Student: The target is Rpo4, a subunit of DNA-directed RNA polymerase from Thermoprotei, and the binder is an antibody Fv.

Target sequence: MPEVLSEKMITIAEVKKILEDSMKKGELNSIQLITLEYARSFTKIKEDGIEEVRRFLIEAKGLPEEVAIQIMNIMPKSIEELRTILATVSKTFTTEELTEIINELDKYRKE

Starting design: VH: QVQLQESGPGLVKPSETLSLTCTVSGFSVSDYNLHWVRQAPGKGLEWLGVIYKQGVAKYNTPFTSRLTISVDTSKNQFSLKLSSVTAADTAVYYCARKKKGYFDHWGQGTLVTVSS VL: EIVLTQSPDFQSVTPKEKVTITCRASQSVIKILHWYQQKPDQSPKLLIKHATTLQSGIPSRFSGSGSGTDFTLTINSLEAEDAATYYCQQTLGTIVTFGQGTKLEIK

Co-folded model of the target and the binder:
């Protein structure tokens, strides 16, 4: 039986990448294929941007990891949407900081 | 059809304020991040600053004390004011629209000469 | 500040030849690098976005490559109208910077 060595929260885009890499090595089972189709449908961030945006949100903006994951999965398009996601965070963000976040996401938004 | 057009005085005296307007058509100023870039004669491109569609302005470091970028949504225009100009501010001034990190449309540029 | 250094500064070229222009960033810009062409007395024109994607309406003789710190603009079969100055540009963060430019002239 496999043993859990560690756990890490990951984005939908990271799930997509893991399953696509696994498919290159061999066939996916039916549950993995359904999961991959879900991940393909809901990934909103370009693969090249995942690590950079994660670092920006967590390290530069000081966001909790779970909130950064929500932001990356949702990819909000407006300050208003971003404020809704941030409602659970105790830190107060200026309009300038929120604008910086939105424009960082926009660089890596899938079309 | 997307277009941007710079307008303003071609000659400005030293120590005065350079004021330019960019009139846009084919899109709303409130939907895009809008930039000013300049080019001194025979020199390269220099980014001045941006007004984000969210209404926040950001300026390149050398200009933070002298530069103001603003928007007038009712006229579909955005503008530049650069105070305390010197001969070093002589350049062609461009307005440009940025999309996902790149400038997809530029104005034709307007030469501003700072001279006594 | 991210500095973009282009090479060469100037090149005299013969029509039909392959031309290569490089842009080196002082730190990784991932693929957030774009190329512009500027003809004399004209505004810059977008050629390549995100290092490799050709802008609509640009001839296929233009191509871009690279990621991280080293980027290349290639003109596969130079035409006379390609005489211009070429600039790379990045916006990894908020501050926009341009390379110093590469001027191409026809022999």
């Amino acid at each position: 039986m496999p043993e859990v060595l560690s756990e890490k929260m990951i984005t939908i885009a990271e799930v997509k990448k893991i399953l696509e890499d696994s498919m290159k090595k061999g066939e996916l089972n039916s549950i993995q294929l359904i999961t991959l189709e879900y991940a393909r449908s809901f990934t909103k961030i370009k693969e090249d941007g995942i690590e950079e945006v994660r670092r920006f949100l967590i390290e530069a903006k000081g966001l909790p990891e779970e909130v950064a994951i929500q932001i990356m999965n949702i990819m909000p398009k407006s300050i208003e949407e971003l404020r809704t996601i941030l409602a659970t965070v105790s830190k107060t963000f200026t309009t300038e900081e929120l604008t910086e976040i939105i424009n960082e996401l926009d660089k890596y938004r899938k079309e | 059809q997307v277009q941007l057009q710079e307008s303003g005085p071609g000659l400005v005296k030293p120590s005065e304020t350079l004021s330019l307007t960019c009139t846009v058509s084919g899109f709303s100023v409130s939907d895009y991040n809008l930039h000013w870039v300049r080019q001194a004669p025979g020199k390269g491109l220099e980014w001045l600053g941006v007004i984000y569609k969210q209404g926040v302005a950001k300026y390149n470091t050398p200009f933070t004390s002298r530069l103001t970028i603003s928007v007038d949504t009712s006229k579909n225009q955005f503008s530049l004011k650069l105070s305390s100009v010197t001969a070093a501010d002589t350049a062609v001034y461009y307005c440009a629209r940025k999309k996902k990190g790149y400038f997809d449309h530029w104005g034709q540029g307007t030469l501003v000469t700072v001279s006594s | 500040e991210i500095v973009l250094t282009q090479s060469p500064d100037f090149q005299s070229v013969t029509p039909k030849e392959k031309v290569t222009i490089t842009c080196r960033a002082s730190q990784s810009v991932i693929k957030i690098l774009h190329w512009y062409q500027q003809k004399p007395d004209q505004s810059p024109k977008l050629l390549i976005k995100h290092a490799t994607t050709l802008q609509s309406g640009i001839p296929s003789r233009f191509s871009g490559s690279g990621s991280g710190t080293d980027f290349t603009l290639t003109i596969n079969s130079l035409e006379a109208e390609d005489a211009a100055t070429y600039y790379c540009q990045q916006t990894l963060g908020t501050i926009v910077t341009f390379g110093q430019g590469t001027k191409l002239e026809i022999k």

Where does the antibody sit?

Tutor: On a mostly helical, highly charged surface, chiefly the target's stretch from Thr95 to Glu111, with Glu52 and Ile79 alongside. Numbering is sequential along each chain and follows no antibody scheme. Every structure and binding outcome here is predicted, and none is measured.

Student: What does tyrosine in place of light-chain Thr91 do?

Tutor: The mutant ranks better and becomes the baseline. This CDR-L3 position keeps its backbone hydrogen bond to target Lys107, and the new ring also rests against that lysine. The added packing plausibly outweighs the loss of light-chain Leu92's backbone hydrogen bond to the same residue.

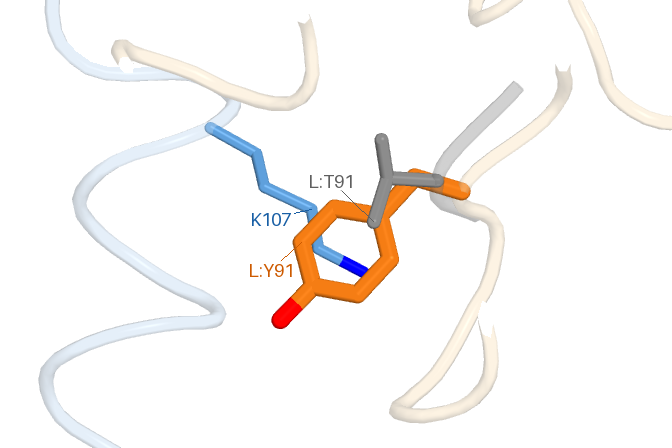
Tyrosine in place of light-chain Thr91 beside target Lys107, with the old side chain gray, the new one orange and the target blue. Throughout, dashed lines are the polar contacts of just the one model drawn; some don't hold up in repeat predictions, and the text doesn't count them.

Student: And tyrosine in place of heavy-chain Lys58, with tryptophan in place of light-chain Tyr91?

Tutor: That ranks far worse. In the baseline, Lys58 in CDR-H2 forms a salt bridge with target Glu100, while Tyr91 lies against target Lys107. The mutant cannot be placed reliably, so lost charge and excess bulk are both only possible causes.

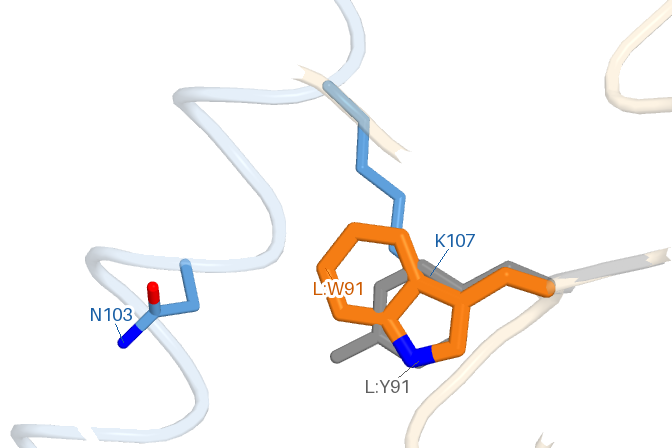
Tryptophan in place of light-chain Tyr91, overlaid on the baseline pose near target Asn103 and Lys107.

Student: What about tyrosine in place of heavy-chain Gln54 and asparagine in place of heavy-chain Lys100?

Tutor: The pair is predicted to bind far more weakly. Gln54 in CDR-H2 ordinarily touches target Ile79 and Thr99 and hydrogen-bonds to Asn103. Lys100 in CDR-H3 hydrogen-bonds to the backbone of target Arg109. No dependable complex emerges to show which substitution does the damage.

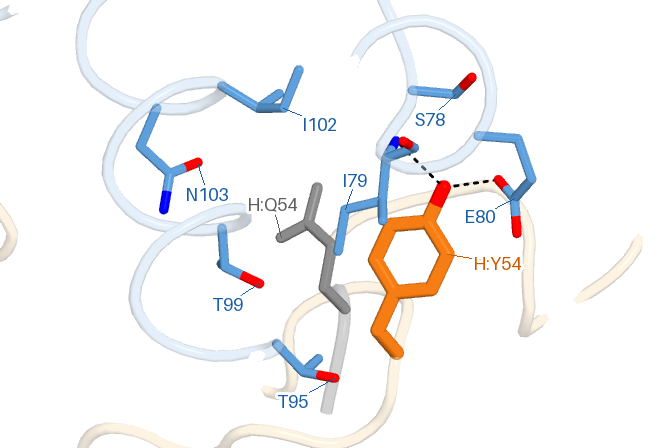
Tyrosine in place of heavy-chain Gln54, near target Ile79, Thr99 and Asn103.

Student: Suppose the only substitution is glutamine in place of heavy-chain Lys58.

Tutor: It ranks far worse, and its position on the target is uncertain. Glutamine is long and polar but neutral, so it cannot reproduce the salt bridge to target Glu100. This suggests that the positive charge itself matters.

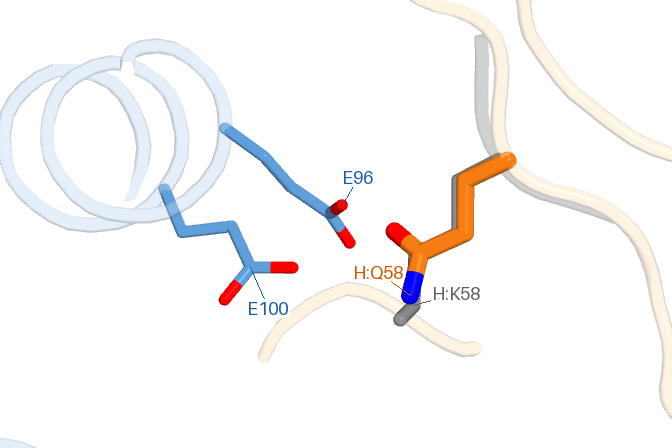
Glutamine in place of heavy-chain Lys58, overlaid on the baseline pose near target Glu96 and Glu100.

Student: How does tyrosine in place of heavy-chain Gln54 fare with histidine in place of heavy-chain Lys58?

Tutor: Predicted binding is far weaker, with no trustworthy arrangement to inspect. Histidine, shorter than lysine and mostly neutral, is probably a poor partner for target Glu100. Tyrosine may also disturb glutamine's fit against target Asn103, but it never appears alone, so its share is unknown.

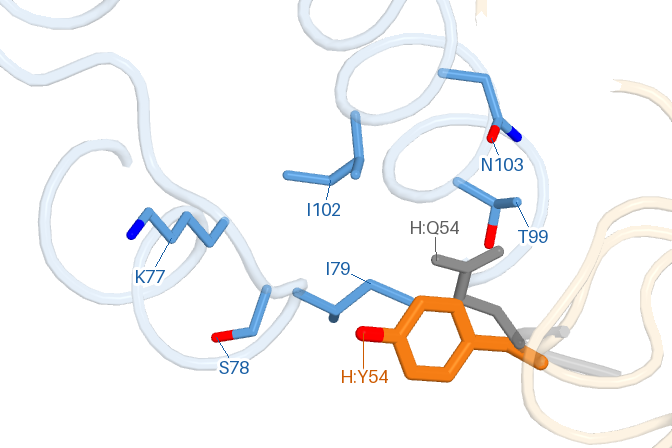
Tyrosine in place of heavy-chain Gln54, with target Ile79, Thr99, Ile102 and Asn103.

Student: And tyrosine in place of heavy-chain Lys100?

Tutor: This mutant ranks far worse and has no well-defined docking. The lysine sits close to target Lys46, so removing its charge might seem helpful. However, it also reaches the backbone of target Arg109, and I infer that a rigid ring cannot stand in for that long, flexible hydrogen-bond donor.

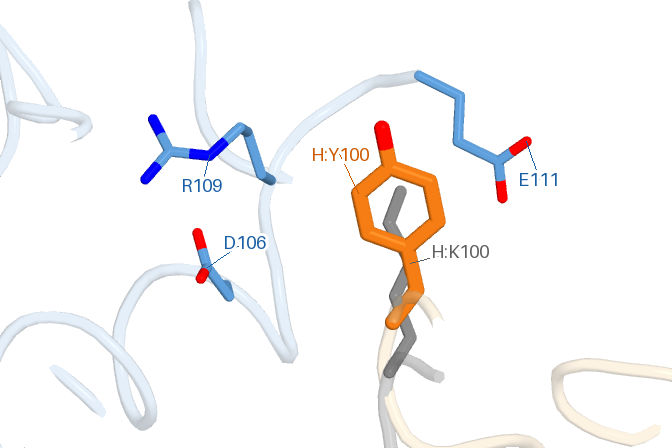
Tyrosine in place of heavy-chain Lys100, near target Asp106, Arg109 and Glu111.

Student: What happens with phenylalanine in place of heavy-chain Tyr52?

Tutor: It ranks worse. Either ring at this CDR-H2 position lies against target Thr99 and Asn103. Only the hydroxyl is removed, and the contacts do not explain why it matters.

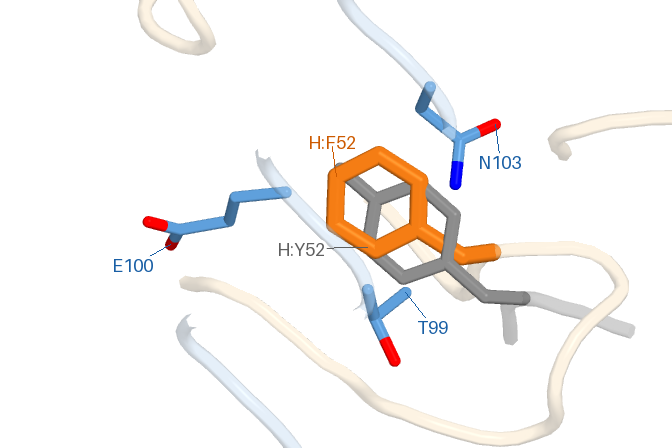
Phenylalanine in place of heavy-chain Tyr52, near target Thr99, Glu100 and Asn103.

Student: And phenylalanine in place of heavy-chain Asn33?

Tutor: That mutant is predicted to bind far more weakly. Asn33 in CDR-H1 hydrogen-bonds to target Asn103, whereas phenylalanine's side chain has no polar group and needs more room. Either could hurt, though the mutant's placement is too uncertain to tell.

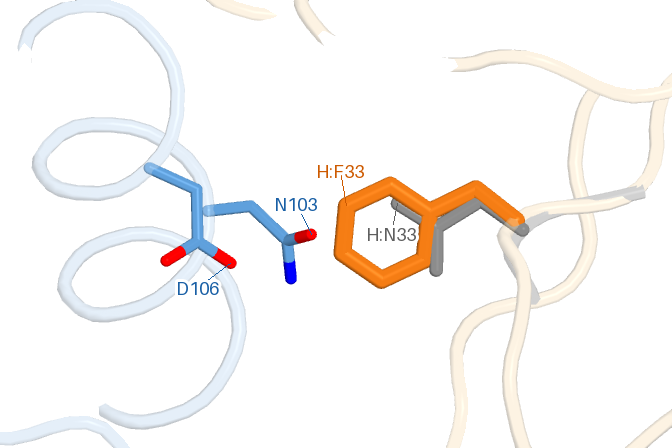
Phenylalanine in place of heavy-chain Asn33, overlaid on the baseline pose near target Asn103 and Asp106.

Student: What about glycine in place of light-chain Ile30, with methionine in place of light-chain Ile32?

Tutor: Together they rank better, and both CDR-L1 substitutions join the baseline. Glycine gives up isoleucine's contact with target Glu52. Methionine keeps the packing against target Tyr108 and adds Lys107, perhaps because its unbranched chain reaches farther. Neither substitution can be credited separately.

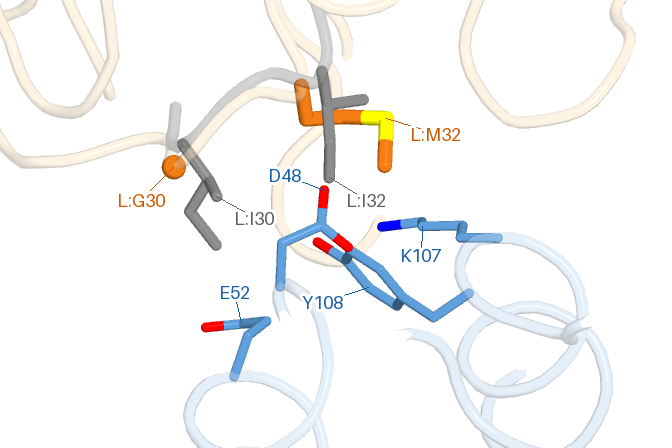
Glycine in place of light-chain Ile30 and methionine in place of light-chain Ile32, near target Asp48, Glu52, Lys107 and Tyr108.

Student: How about threonine in place of heavy-chain Asn33 and histidine in place of light-chain Lys31?

Tutor: They rank far worse and yield no reliable complex. Lys31 only grazes target Asp48 in the baseline, while Asn33 has its hydrogen bond to target Asn103. Threonine may be too short to keep that bond, although histidine could also contribute.

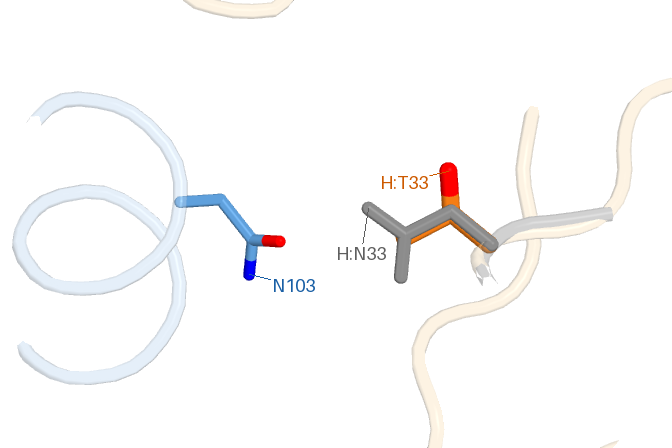
Threonine in place of heavy-chain Asn33, overlaid on the baseline pose near target Asn103.

Student: And glutamate in place of heavy-chain Lys98, with leucine in place of light-chain Tyr91?

Tutor: This mutant is predicted to bind more tightly, and both substitutions carry forward. Lys98 in CDR-H3 has no consistent target contact, while glutamate just brushes target Lys107, possibly giving it a more favorable charge environment. Leucine keeps the backbone hydrogen bond to Lys107 but loses tyrosine's packing.

Elsewhere, heavy-chain Lys53 gains a salt bridge to target Asp106, heavy-chain Lys100 settles against target Lys107, and the light-chain Gly93 backbone hydrogen-bonds to target Glu104. Heavy-chain Val56 loses touch with target Thr95. The gain may come from this wider adjustment, which cannot be assigned to either substitution.

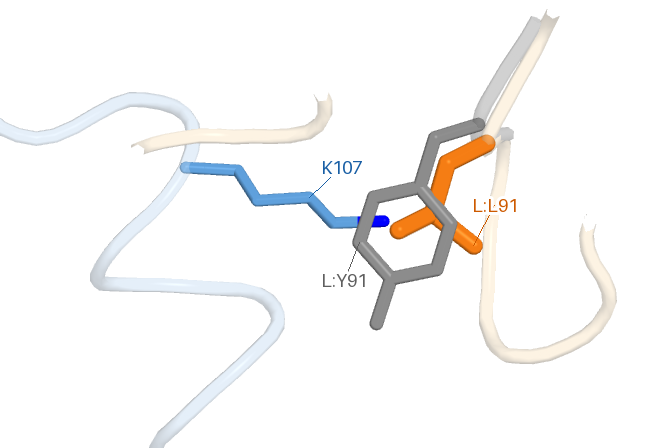
Leucine in place of light-chain Tyr91, beside target Lys107.

Student: What comes of glutamine in place of light-chain His50 and tryptophan in place of light-chain Leu92?

Tutor: The ranking is about the same, so the baseline stays. Glutamine in CDR-L2 skims target Lys46, as histidine does, and also Lys107. Where Leu92 touches target Glu52, tryptophan covers Glu52, Arg55 and Phe56 and hydrogen-bonds to the Glu52 backbone. Light-chain Ser28 adds a backbone hydrogen bond to target Arg55, and light-chain Leu91 meets target Lys107. These extra contacts bring no clear benefit, and the reason is not evident.

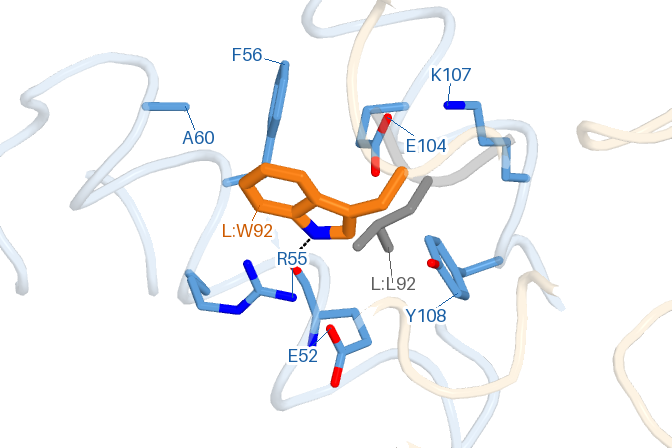
Tryptophan in place of light-chain Leu92, near target Glu52, Arg55 and Phe56.

Student: And leucine in place of heavy-chain Tyr52, with alanine in place of heavy-chain Gly101?

Tutor: That combination ranks far worse. Leucine keeps the contact with target Thr99 but loses Asn103, while alanine rests against target Lys107, which glycine hardly reaches. Also gone are heavy-chain Gln54's hydrogen bond to target Asn103, light-chain Leu92's packing against target Glu52, and light-chain Gly93's bond to target Glu104. The missing ring, the added methyl or both may shift the interface.

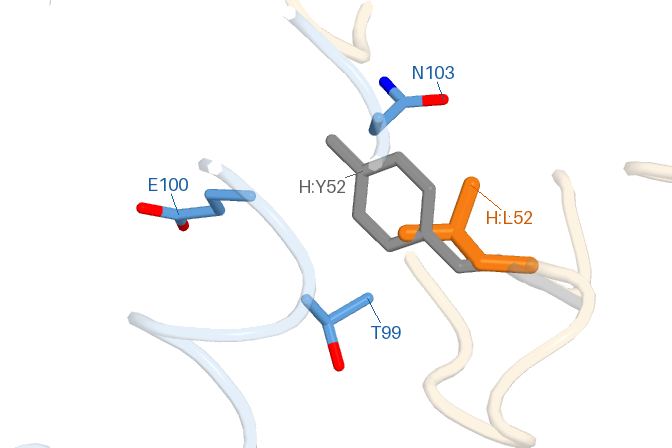
Leucine in place of heavy-chain Tyr52, near target Thr99, Glu100 and Asn103.

Student: What about threonine in place of heavy-chain Lys53 and asparagine in place of light-chain Leu92?

Tutor: Predicted binding is essentially unchanged, and neither is kept. Threonine loses the salt bridge to target Asp106. Asparagine trades leucine's packing for hydrogen bonds to target Glu52 and Tyr108. Light-chain Ser28 also bonds to target Glu52, and light-chain Thr94 touches target Phe56. Gains and losses may cancel, or each may be small.

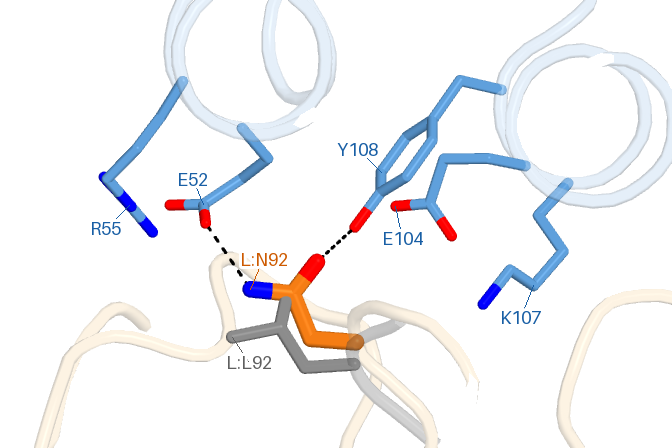
Asparagine in place of light-chain Leu92, near target Glu52 and Tyr108.

Student: And tyrosine in place of heavy-chain Asn33?

Tutor: It ranks far worse. Tyrosine still hydrogen-bonds to target Asn103, leans against it and adds a bond to Asp106. Yet heavy-chain Gln54 loses contact with target Ile79, and light-chain Gly93 loses its bond to target Glu104. The larger ring may gain local contacts at the expense of the overall fit.

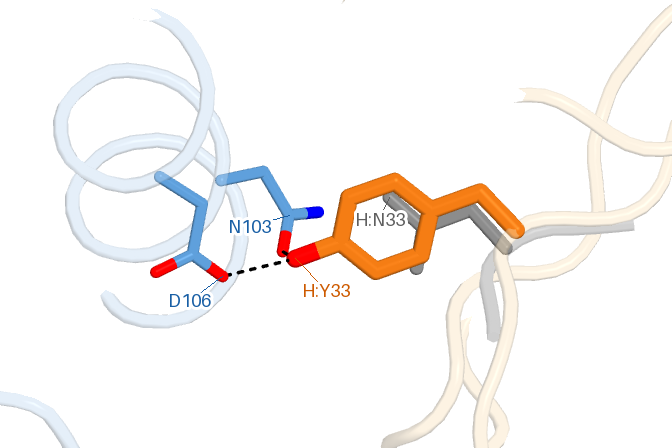
Tyrosine in place of heavy-chain Asn33, near target Asn103 and Asp106.

Student: Which design is best overall?

Tutor: The one with glutamate in place of heavy-chain Lys98 and, in the light chain, glycine in place of Ile30, methionine in place of Ile32 and leucine in place of Thr91. It ranks far better than the start, and its interface is confidently predicted.

Final design: VH: QVQLQESGPGLVKPSETLSLTCTVSGFSVSDYNLHWVRQAPGKGLEWLGVIYKQGVAKYNTPFTSRLTISVDTSKNQFSLKLSSVTAADTAVYYCAREKKGYFDHWGQGTLVTVSS VL: EIVLTQSPDFQSVTPKEKVTITCRASQSVGKMLHWYQQKPDQSPKLLIKHATTLQSGIPSRFSGSGSGTDFTLTINSLEAEDAATYYCQQLLGTIVTFGQGTKLEIK

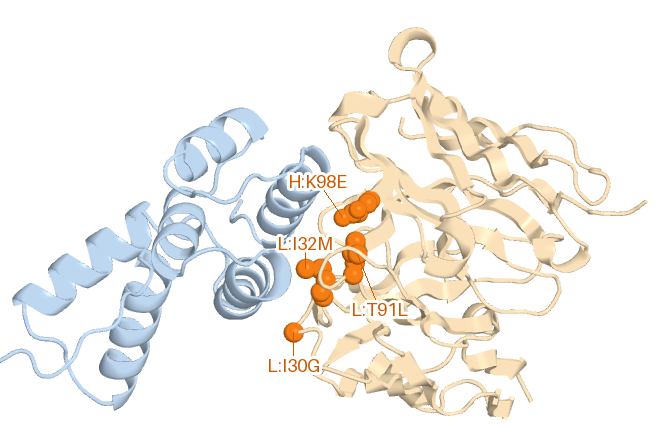
The whole final complex, with the target pale blue, the binder pale orange and side chains that differ from the start as orange spheres.

Student: So what does this target want from a binder?

Tutor: The predictions favor a close heavy-chain fit around target Thr99 and Asn103, with a small amide at position 33, tyrosine at 52 and, less certainly, glutamine at 54. They also favor heavy-chain lysines at 58, facing target Glu96 and Glu100, and at 100, reaching the target's Arg109 backbone.

Around target Lys107 and Tyr108, they favor backbone hydrogen bonds from light-chain positions 91 and 93 and flexible packing from light-chain Met32. The support for Met32 is shared with light-chain Gly30, as that for heavy-chain Glu98 is with light-chain Leu91. Light-chain position 92 appears to accept both large and polar side chains.

They argue against rings at heavy-chain 33, replacing heavy-chain Lys58 or Lys100, and trimming heavy-chain Tyr52. Extra contacts alone do not ensure tighter predicted binding.